# Tuning a minibinder against a DUF6933 protein

The target was a DUF6933 domain-containing protein from Bacteroidota.

Target sequence: MIRTKIYTTKKLEKLIKKLITTNKETDSGILGKWNATVFYIDRKKCWLITNGLTKYTVVLTDIKASELGKIEQIFKDALFAQLIYDGIITDVDNLNSIIGGIGFLPTDNDRSTTGFQNQRIEQMEWWKHEFGNLENMPIQDLVNRMNTIPIHIGKGRKTSDFTNSLIEMKKLLTE

Starting minibinder: MKKRYYDVLADDTPYSVSVIEFDDGDFQVFAFDEAADDGIPAFEFLEFPDGATLEEVLQMIIDAFKDFMGYKNVEIREKN

Predicted complex (target, then binder):
């Protein structure tokens, strides 16, 4: 049973057509949906995957066509490693149960999250210029920097109420 | 989608702010410290109140420089 939905941009959907499902099973996962897109560094395919509720972001680098059969596990491994690096979790067993099976879907047209992702891709491209190439980029540290950028989420007018994706993901996973 | 770019002077500190307007009238805002030159936004607004006008968005940006960042005098001007 799918407990985690990952909506894809048209660009990513074209690359993974055989993985795309339209089956919308009942989902009771507390993390909600994710949005994924693809970008390129040094002609290598990288995925940027963002949680819709928290804007917590995970980056997968150098994804080859031969790896698509295990992409679900690649994402889980990267997410869990990033959550540990960011100090959010120390135990992965409960989290694997929370995430469950992963379904990749056509776009949900969430312009807010995909607009956010476009900015994060620009940040990755900026950092590629700074570090020179993908192999030199400290991906976990850079993603930590993304997840700690002060953000105002929601429709409130209180302009002192900033949070970040790391804080919001920690709240979601510990409450 | 329409992008607008602003120069902001918060006391003596210069920022560059981009304001993205989507076709449905929603906005997103990304503020960059020009001196840092590291590609990392100082802060972002991902959503605004329903029906917010550009004028209201700009005022919320000014207010964030004061209320969140702690500056006293904030000037904002659209880039040519």
């Amino acid at each position: 049973m799918i407990r985690t939905k990952i909506y894809t941009t048209k660009k990513l959907e074209k690359l993974i057509k055989k993985l795309i499902t339209t089956n919308k099973e009942t989902d009771s996962g507390i993390l909600g949906k994710w949005n994924a897109t693809v970008f390129y560094i040094d002609r290598k395919k990288c995925w940027l995957i963002t949680n819709g509720l928290t804007k917590y972001t995970v980056v997968l680098t150098d994804i080859k066509a031969s790896e698509l059969g295990k992409i679900e596990q690649i994402f889980k491994d990267a997410l869990f490693a990033q959550l540990i690096y960011d100090g959010i979790i120390t135990d992965v067993d409960n989290l694997n149960s929370i995430i469950g099976g992963i379904g990749f879907l056509p776009t949900d047209n969430d312009r807010s999250t995909t607009g956010f992702q476009n900015q994060r891709i620009e940040q990755m491209e900026w950092w590629k210029h700074e570090f020179g190439n993908l192999e030199n980029m400290p991906i976990q540290d850079l993603v930590n920097r993304m997840n700690t950028i002060p953000i105002h989420i929601g429709k409130g007018r209180k302009t002192s109420d900033f949070t970040n994706s790391l804080i919001e993901m920690k709240k979601l996973l510990t409450e | 989608m329409k992008k607008r770019y602003y120069d902001v002077l918060a006391d003596d500190t210069p920022y560059s702010v981009s304001v993205i307007e989507f076709d449905d009238g929603d906005f997103q805002v990304f503020a960059f410290d020009e001196a840092a030159d590291d590609g990392i936004p100082a802060f972002e607004f991902l959503e605004f109140p329903d029906g917010a006008t550009l004028e209201e968005v700009l005022q919320m940006i000014i207010d964030a420089f004061k209320d969140f960042m702690g500056y006293k005098n904030v000037e904002i001007r659209e880039k040519n």

All structures and outcomes here are computed predictions, untested by experiment.

## 1. D24P+F43M+E44P+D67E

D24P+F43M+E44P+D67E was predicted to be highly detrimental to binding relative to the starting design, which remained the current lead. Binder Glu44, in the fourth strand, had formed a salt bridge with target Arg120 and backbone hydrogen bonds with target Pro150 and His152. Proline, which lacks both a charge and a backbone NH, kept none of these bonds, and the binder shifted. Binder positions 24 and 43 also lost contact, and position 67 lost its hydrogen bond to target Thr159, so no single replacement could be blamed.

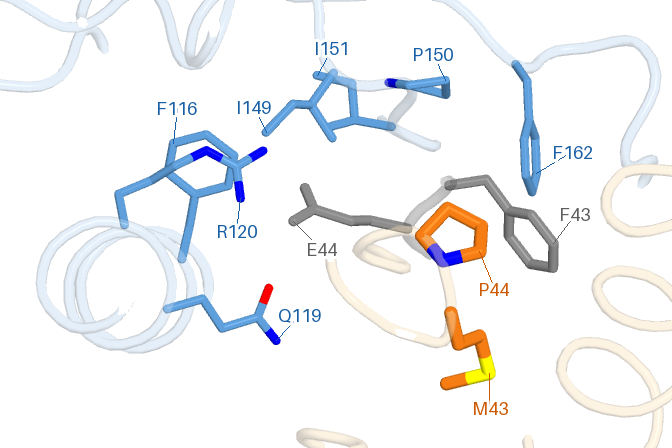
E44P and F43M near target Arg120, Pro150 and Phe162, with old side chains gray, new ones orange and target residues blue. Throughout, dashed lines are the polar contacts of just the one model drawn; the discussion ignores those that don't recur across predictions.

## 2. F68P

The binder with F68P was expected to bind far less avidly than the current lead. Binder Phe68, in the helix, had rested against target Pro150 and Phe162. Proline reached target Ser160 and Phe162 but not Pro150. Losing the broad aromatic surface probably hurt, as may proline's tendency to distort helices.

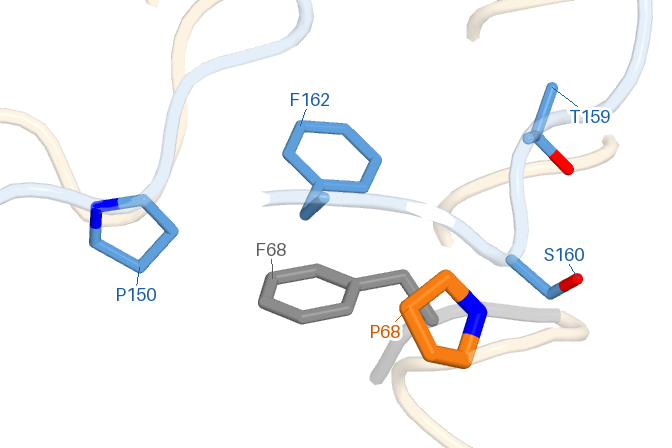
F68P beside target Pro150, Ser160 and Phe162.

## 3. D24N

The predicted effect of D24N was to leave binding about as it was, and it was not kept. Neutral asparagine gave up the salt bridge between binder loop residue Asp24 and target Arg111, suggesting that this charge pair contributed little.

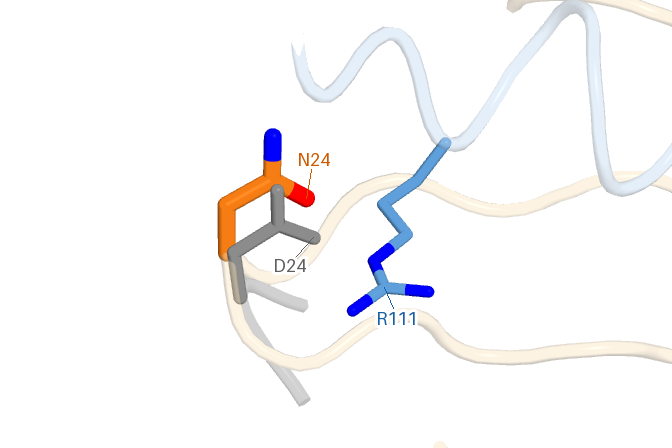
D24N near target Arg111.

## 4. D26E

D26E made computed binding essentially no different and was set aside. Neither aspartate nor the longer glutamate made steady contact with the target from this position in the binder's third strand.

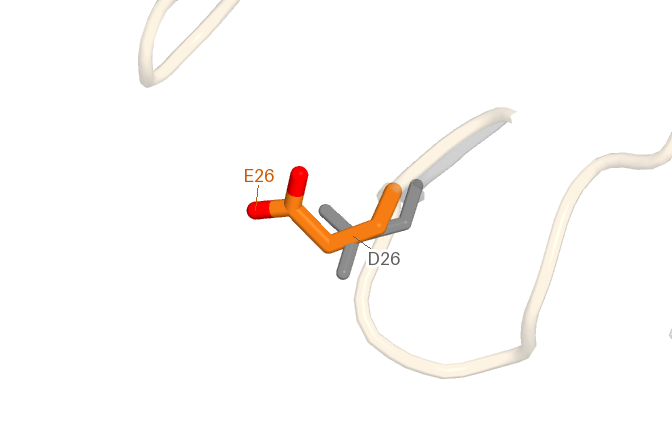
D26E, with no target residue close enough to draw.

## 5. D24A+F30M+E47V+F48W

Carrying D24A+F30M+E47V+F48W, the binder was greatly impaired in predicted binding against the current lead. In the loop after the binder's fourth strand, Val47 lost glutamate's hydrogen bond to the backbone of target Gly154, although Trp48 supplied one instead. Neighboring binder Leu46 left target Lys55 and Ile151, hinting that the loop fitted less well. Binder Ala24 lost the salt bridge to target Arg111, while binder Met30 still met target Gln119.

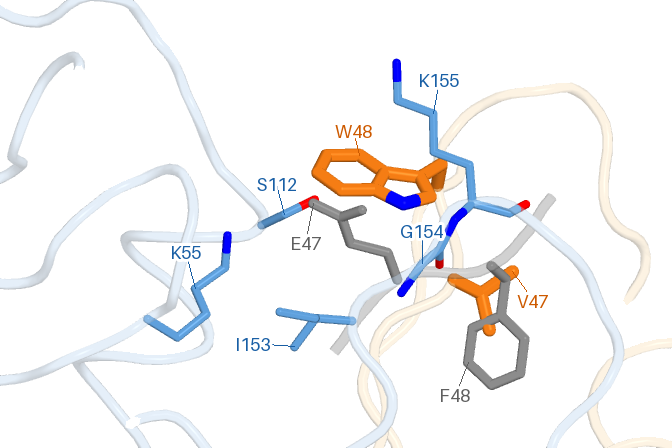
F48W and E47V near target Ile153, Gly154 and Lys155, with the old binder laid onto the new pose.

## 6. G39L+E44V+P49Y+A64L

G39L+E44V+P49Y+A64L was modelled as very detrimental to binding relative to the current lead. Binder Val44 touched only target Phe116, without glutamate's salt bridge or backbone pairing, and binder Ile40 left target Trp127 and Arg145. Binder Leu39 made no steady contact, whereas Tyr49 moved to target Gly154 and Leu64 stayed against target Phe162. Disrupted strand pairing was a plausible cause, though not an isolated one.

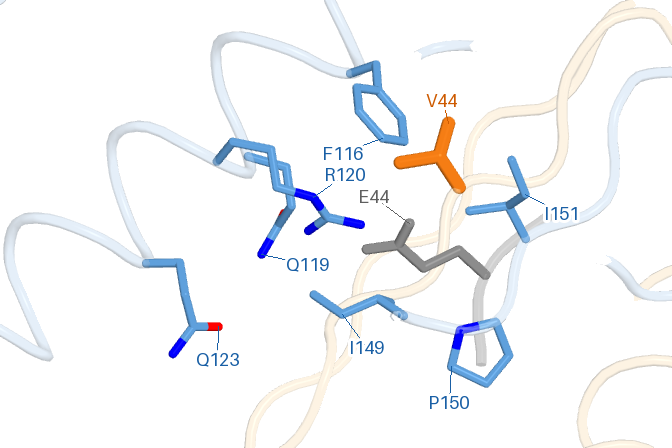
E44V near target Phe116, Arg120 and Pro150.

## 7. D37L+F43L+E56M+M60Y

The binder with D37L+F43L+E56M+M60Y was expected to bind much less avidly than the current lead. In the binder's helix, Met56 could not preserve glutamate's salt bridge to target Arg157, and binder Tyr60 and Pro49 also lost touch with that arginine. Binder positions 37 and 43 kept their partners, so the damage may have centered on the target's Arg157 loop.

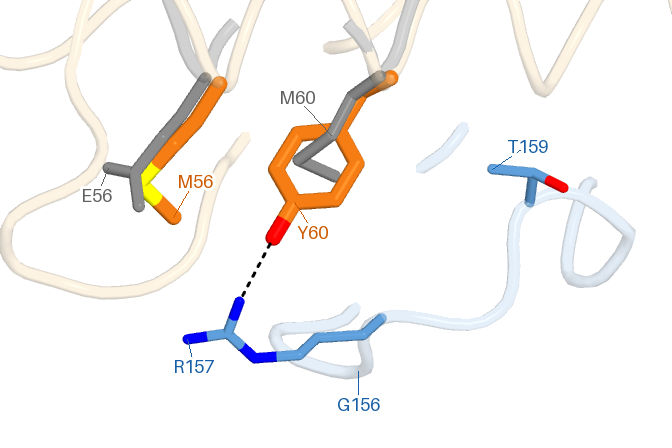
M60Y and E56M beside target Arg157 and Thr159.

## 8. F45I

What F45I did to predicted binding was leave it roughly unchanged, so the current lead stood. Binder Phe45, in the fourth strand, had contacted target His152 and Phe162, whereas isoleucine reached only His152. The aromatic ring therefore seemed dispensable here.

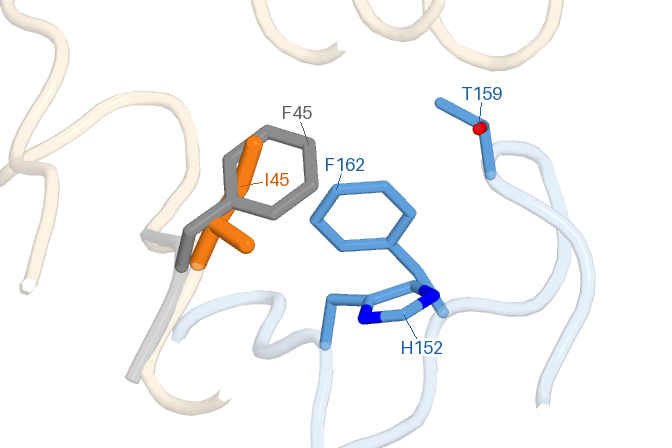
F45I near target His152 and Phe162.

## 9. Q28W+E47Y+F48L+P49V

Q28W+E47Y+F48L+P49V made computed binding much weaker than the current lead's. Binder Trp28 traded a hydrogen bond to the backbone of target Ser112 for contact with target Gly115 and Phe116. Binder Tyr47 lay against target Lys55 instead of bonding to Gly154. Beside the replacements at 48 and 49, binder Asp50 lost its salt bridge to target Lys155. The new aromatic contacts apparently did not offset the combined losses.

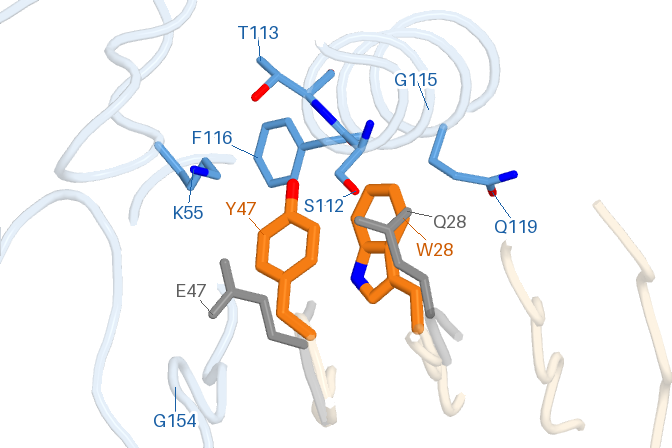
E47Y and Q28W near target Lys55, Ser112, Phe116 and Gly154.

## 10. D37T+E44Y+E56D+M60Q

Carrying D37T+E44Y+E56D+M60Q, the binder fell far below the current lead in predicted binding. Binder Tyr44 preserved the backbone pairing and hydrogen-bonded to target Gln123, but lost the salt bridge to target Arg120. The shorter binder Asp56 only grazed target Arg157, binder Gln60 left target Thr159, and binder Thr37 stayed peripheral. The lost charge pairs may have mattered, although binder Asp63 gained one with target Arg157.

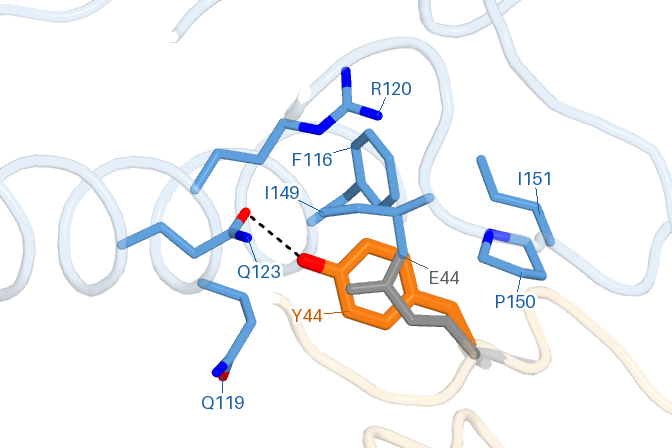
E44Y among target Phe116, Arg120, Gln123 and Ile151.

## 11. S18K+I40L+F45I+F48V

S18K+I40L+F45I+F48V was predicted to be beneficial for binding, and this design became the current lead. Binder Ser18, in the second strand, had made no steady contact, but the longer, positive lysine formed a hydrogen bond with target Gln119 and a salt bridge with target Glu122. Binder loop residue Leu40 kept isoleucine's partners and added target Gln123, while binder Val48 only brushed target Lys155. Since F45I alone had been neutral, Lys18 and Leu40 were plausible contributors, but neither was tested separately.

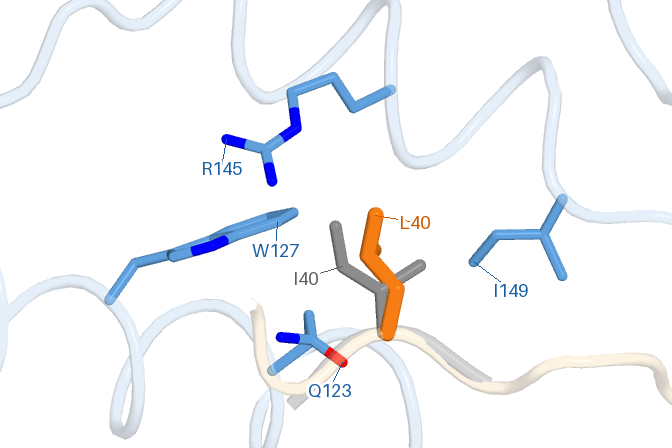
I40L beside target Gln123, Trp127, Arg145 and Ile149.

## 12. E44P

The binder with E44P was expected to bind far less avidly than the current lead. No reliable bound arrangement emerged, so new contacts could not be read. Proline alone was enough for this large loss, probably because it removed binder Glu44's salt bridge to target Arg120 and disturbed backbone pairing with target Pro150 and His152.

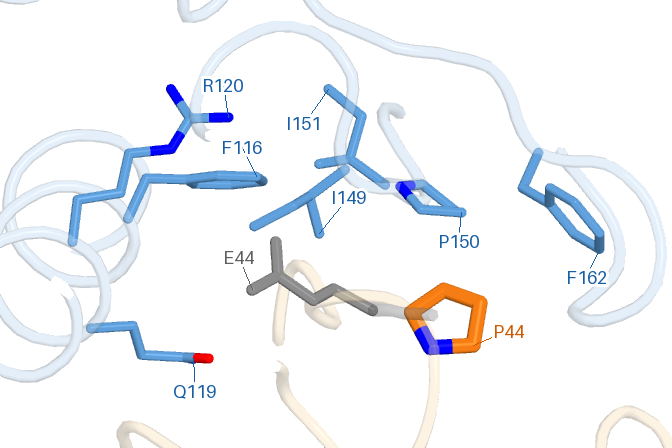
E44P near target Arg120, Pro150 and Ile151.

## 13. V48E

The computed effect of V48E was to weaken binding, and it was dropped. Binder loop residue Val48 had only skimmed target Lys155, and glutamate made no steady contact despite its complementary charge. The contacts did not explain the loss.

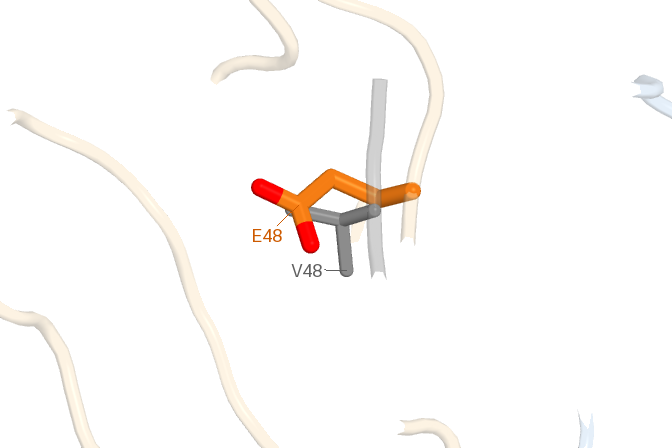
V48E, with no target residue near enough to draw.

## 14. E47L

E47L made predicted binding weaker than the current lead's. Binder Leu47 kept backbone bonding to target His152 and lay along target Ile153, Gly154 and Lys155. Its nonpolar side chain could not hydrogen-bond to the Gly154 backbone, however, suggesting that glutamate's bond was worth more than the added packing.

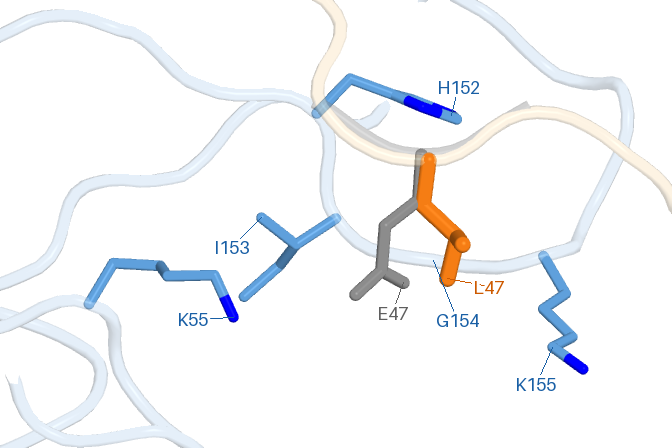
E47L along target His152, Ile153, Gly154 and Lys155.

## 15. Q28L

Carrying Q28L, the binder was improved in predicted binding and became the current lead. Binder Gln28, in the third strand, had hydrogen-bonded to target Ser112, whereas leucine nestled against Ser112 and Gly115. Binder Phe22 also gained contact with target Ser112, and binder Leu46 regained target Lys55. Glycine leaves a helix surface open, which probably suited a nonpolar side chain.

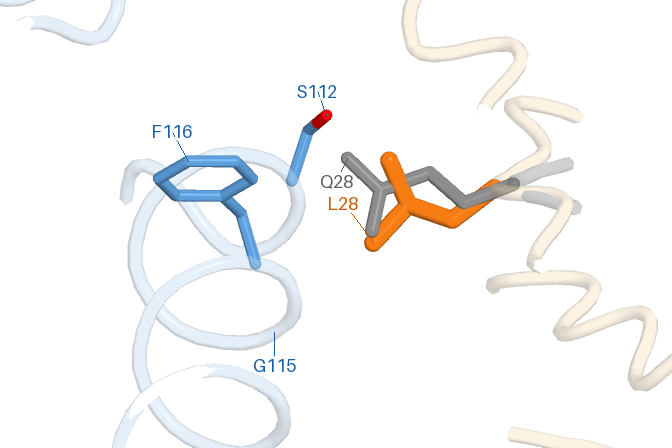
Q28L beside target Ser112, Gly115 and Phe116.

## What this target wants from a binder

The best design overall carried S18K+Q28L+I40L+F45I+F48V and was predicted to bind better than the start, with a confidently modelled interface.

Final sequence: MKKRYYDVLADDTPYSVKVIEFDDGDFLVFAFDEAADDGLPAFEILEVPDGATLEEVLQMIIDAFKDFMGYKNVEIREKN

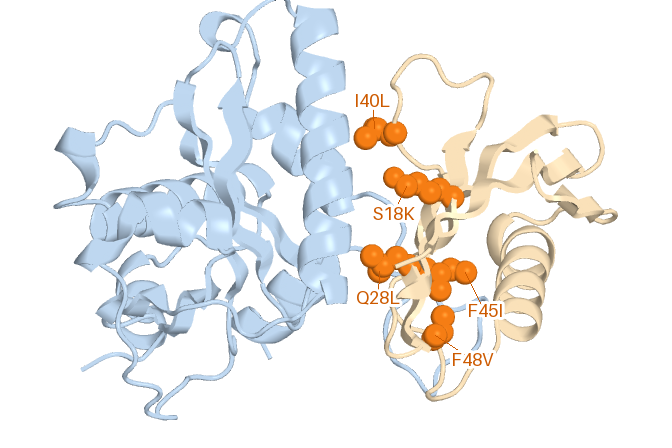
The final complex, with the target pale blue, the binder pale orange and side chains that differ from the start as orange spheres.

The predictions favored backbone pairing of binder positions 44, 46 and 47 with the target loop around Pro150 and His152. They preferred glutamate at 44, facing target Arg120, and at 47, bonding to target Gly154. Hydrophobic binder residues surrounded this segment: Leu46 against target Phe116 and Ile151, and Phe43 and Phe68 against target Phe162. Binder position 45 accepted phenylalanine or isoleucine.

Along the target's helical surface, the predictions favored leucine at binder position 28. Binder Lys18, near target Glu122, and Leu40, near target Trp127, had support only as part of a group. Conservative replacements at binder positions 24 and 26 mattered little.

The predictions argued against proline at binder positions 44 and 68, leucine at 47 and glutamate at 48. Every design that replaced binder Glu44 or Glu47 fared worse, even when it gained new contacts.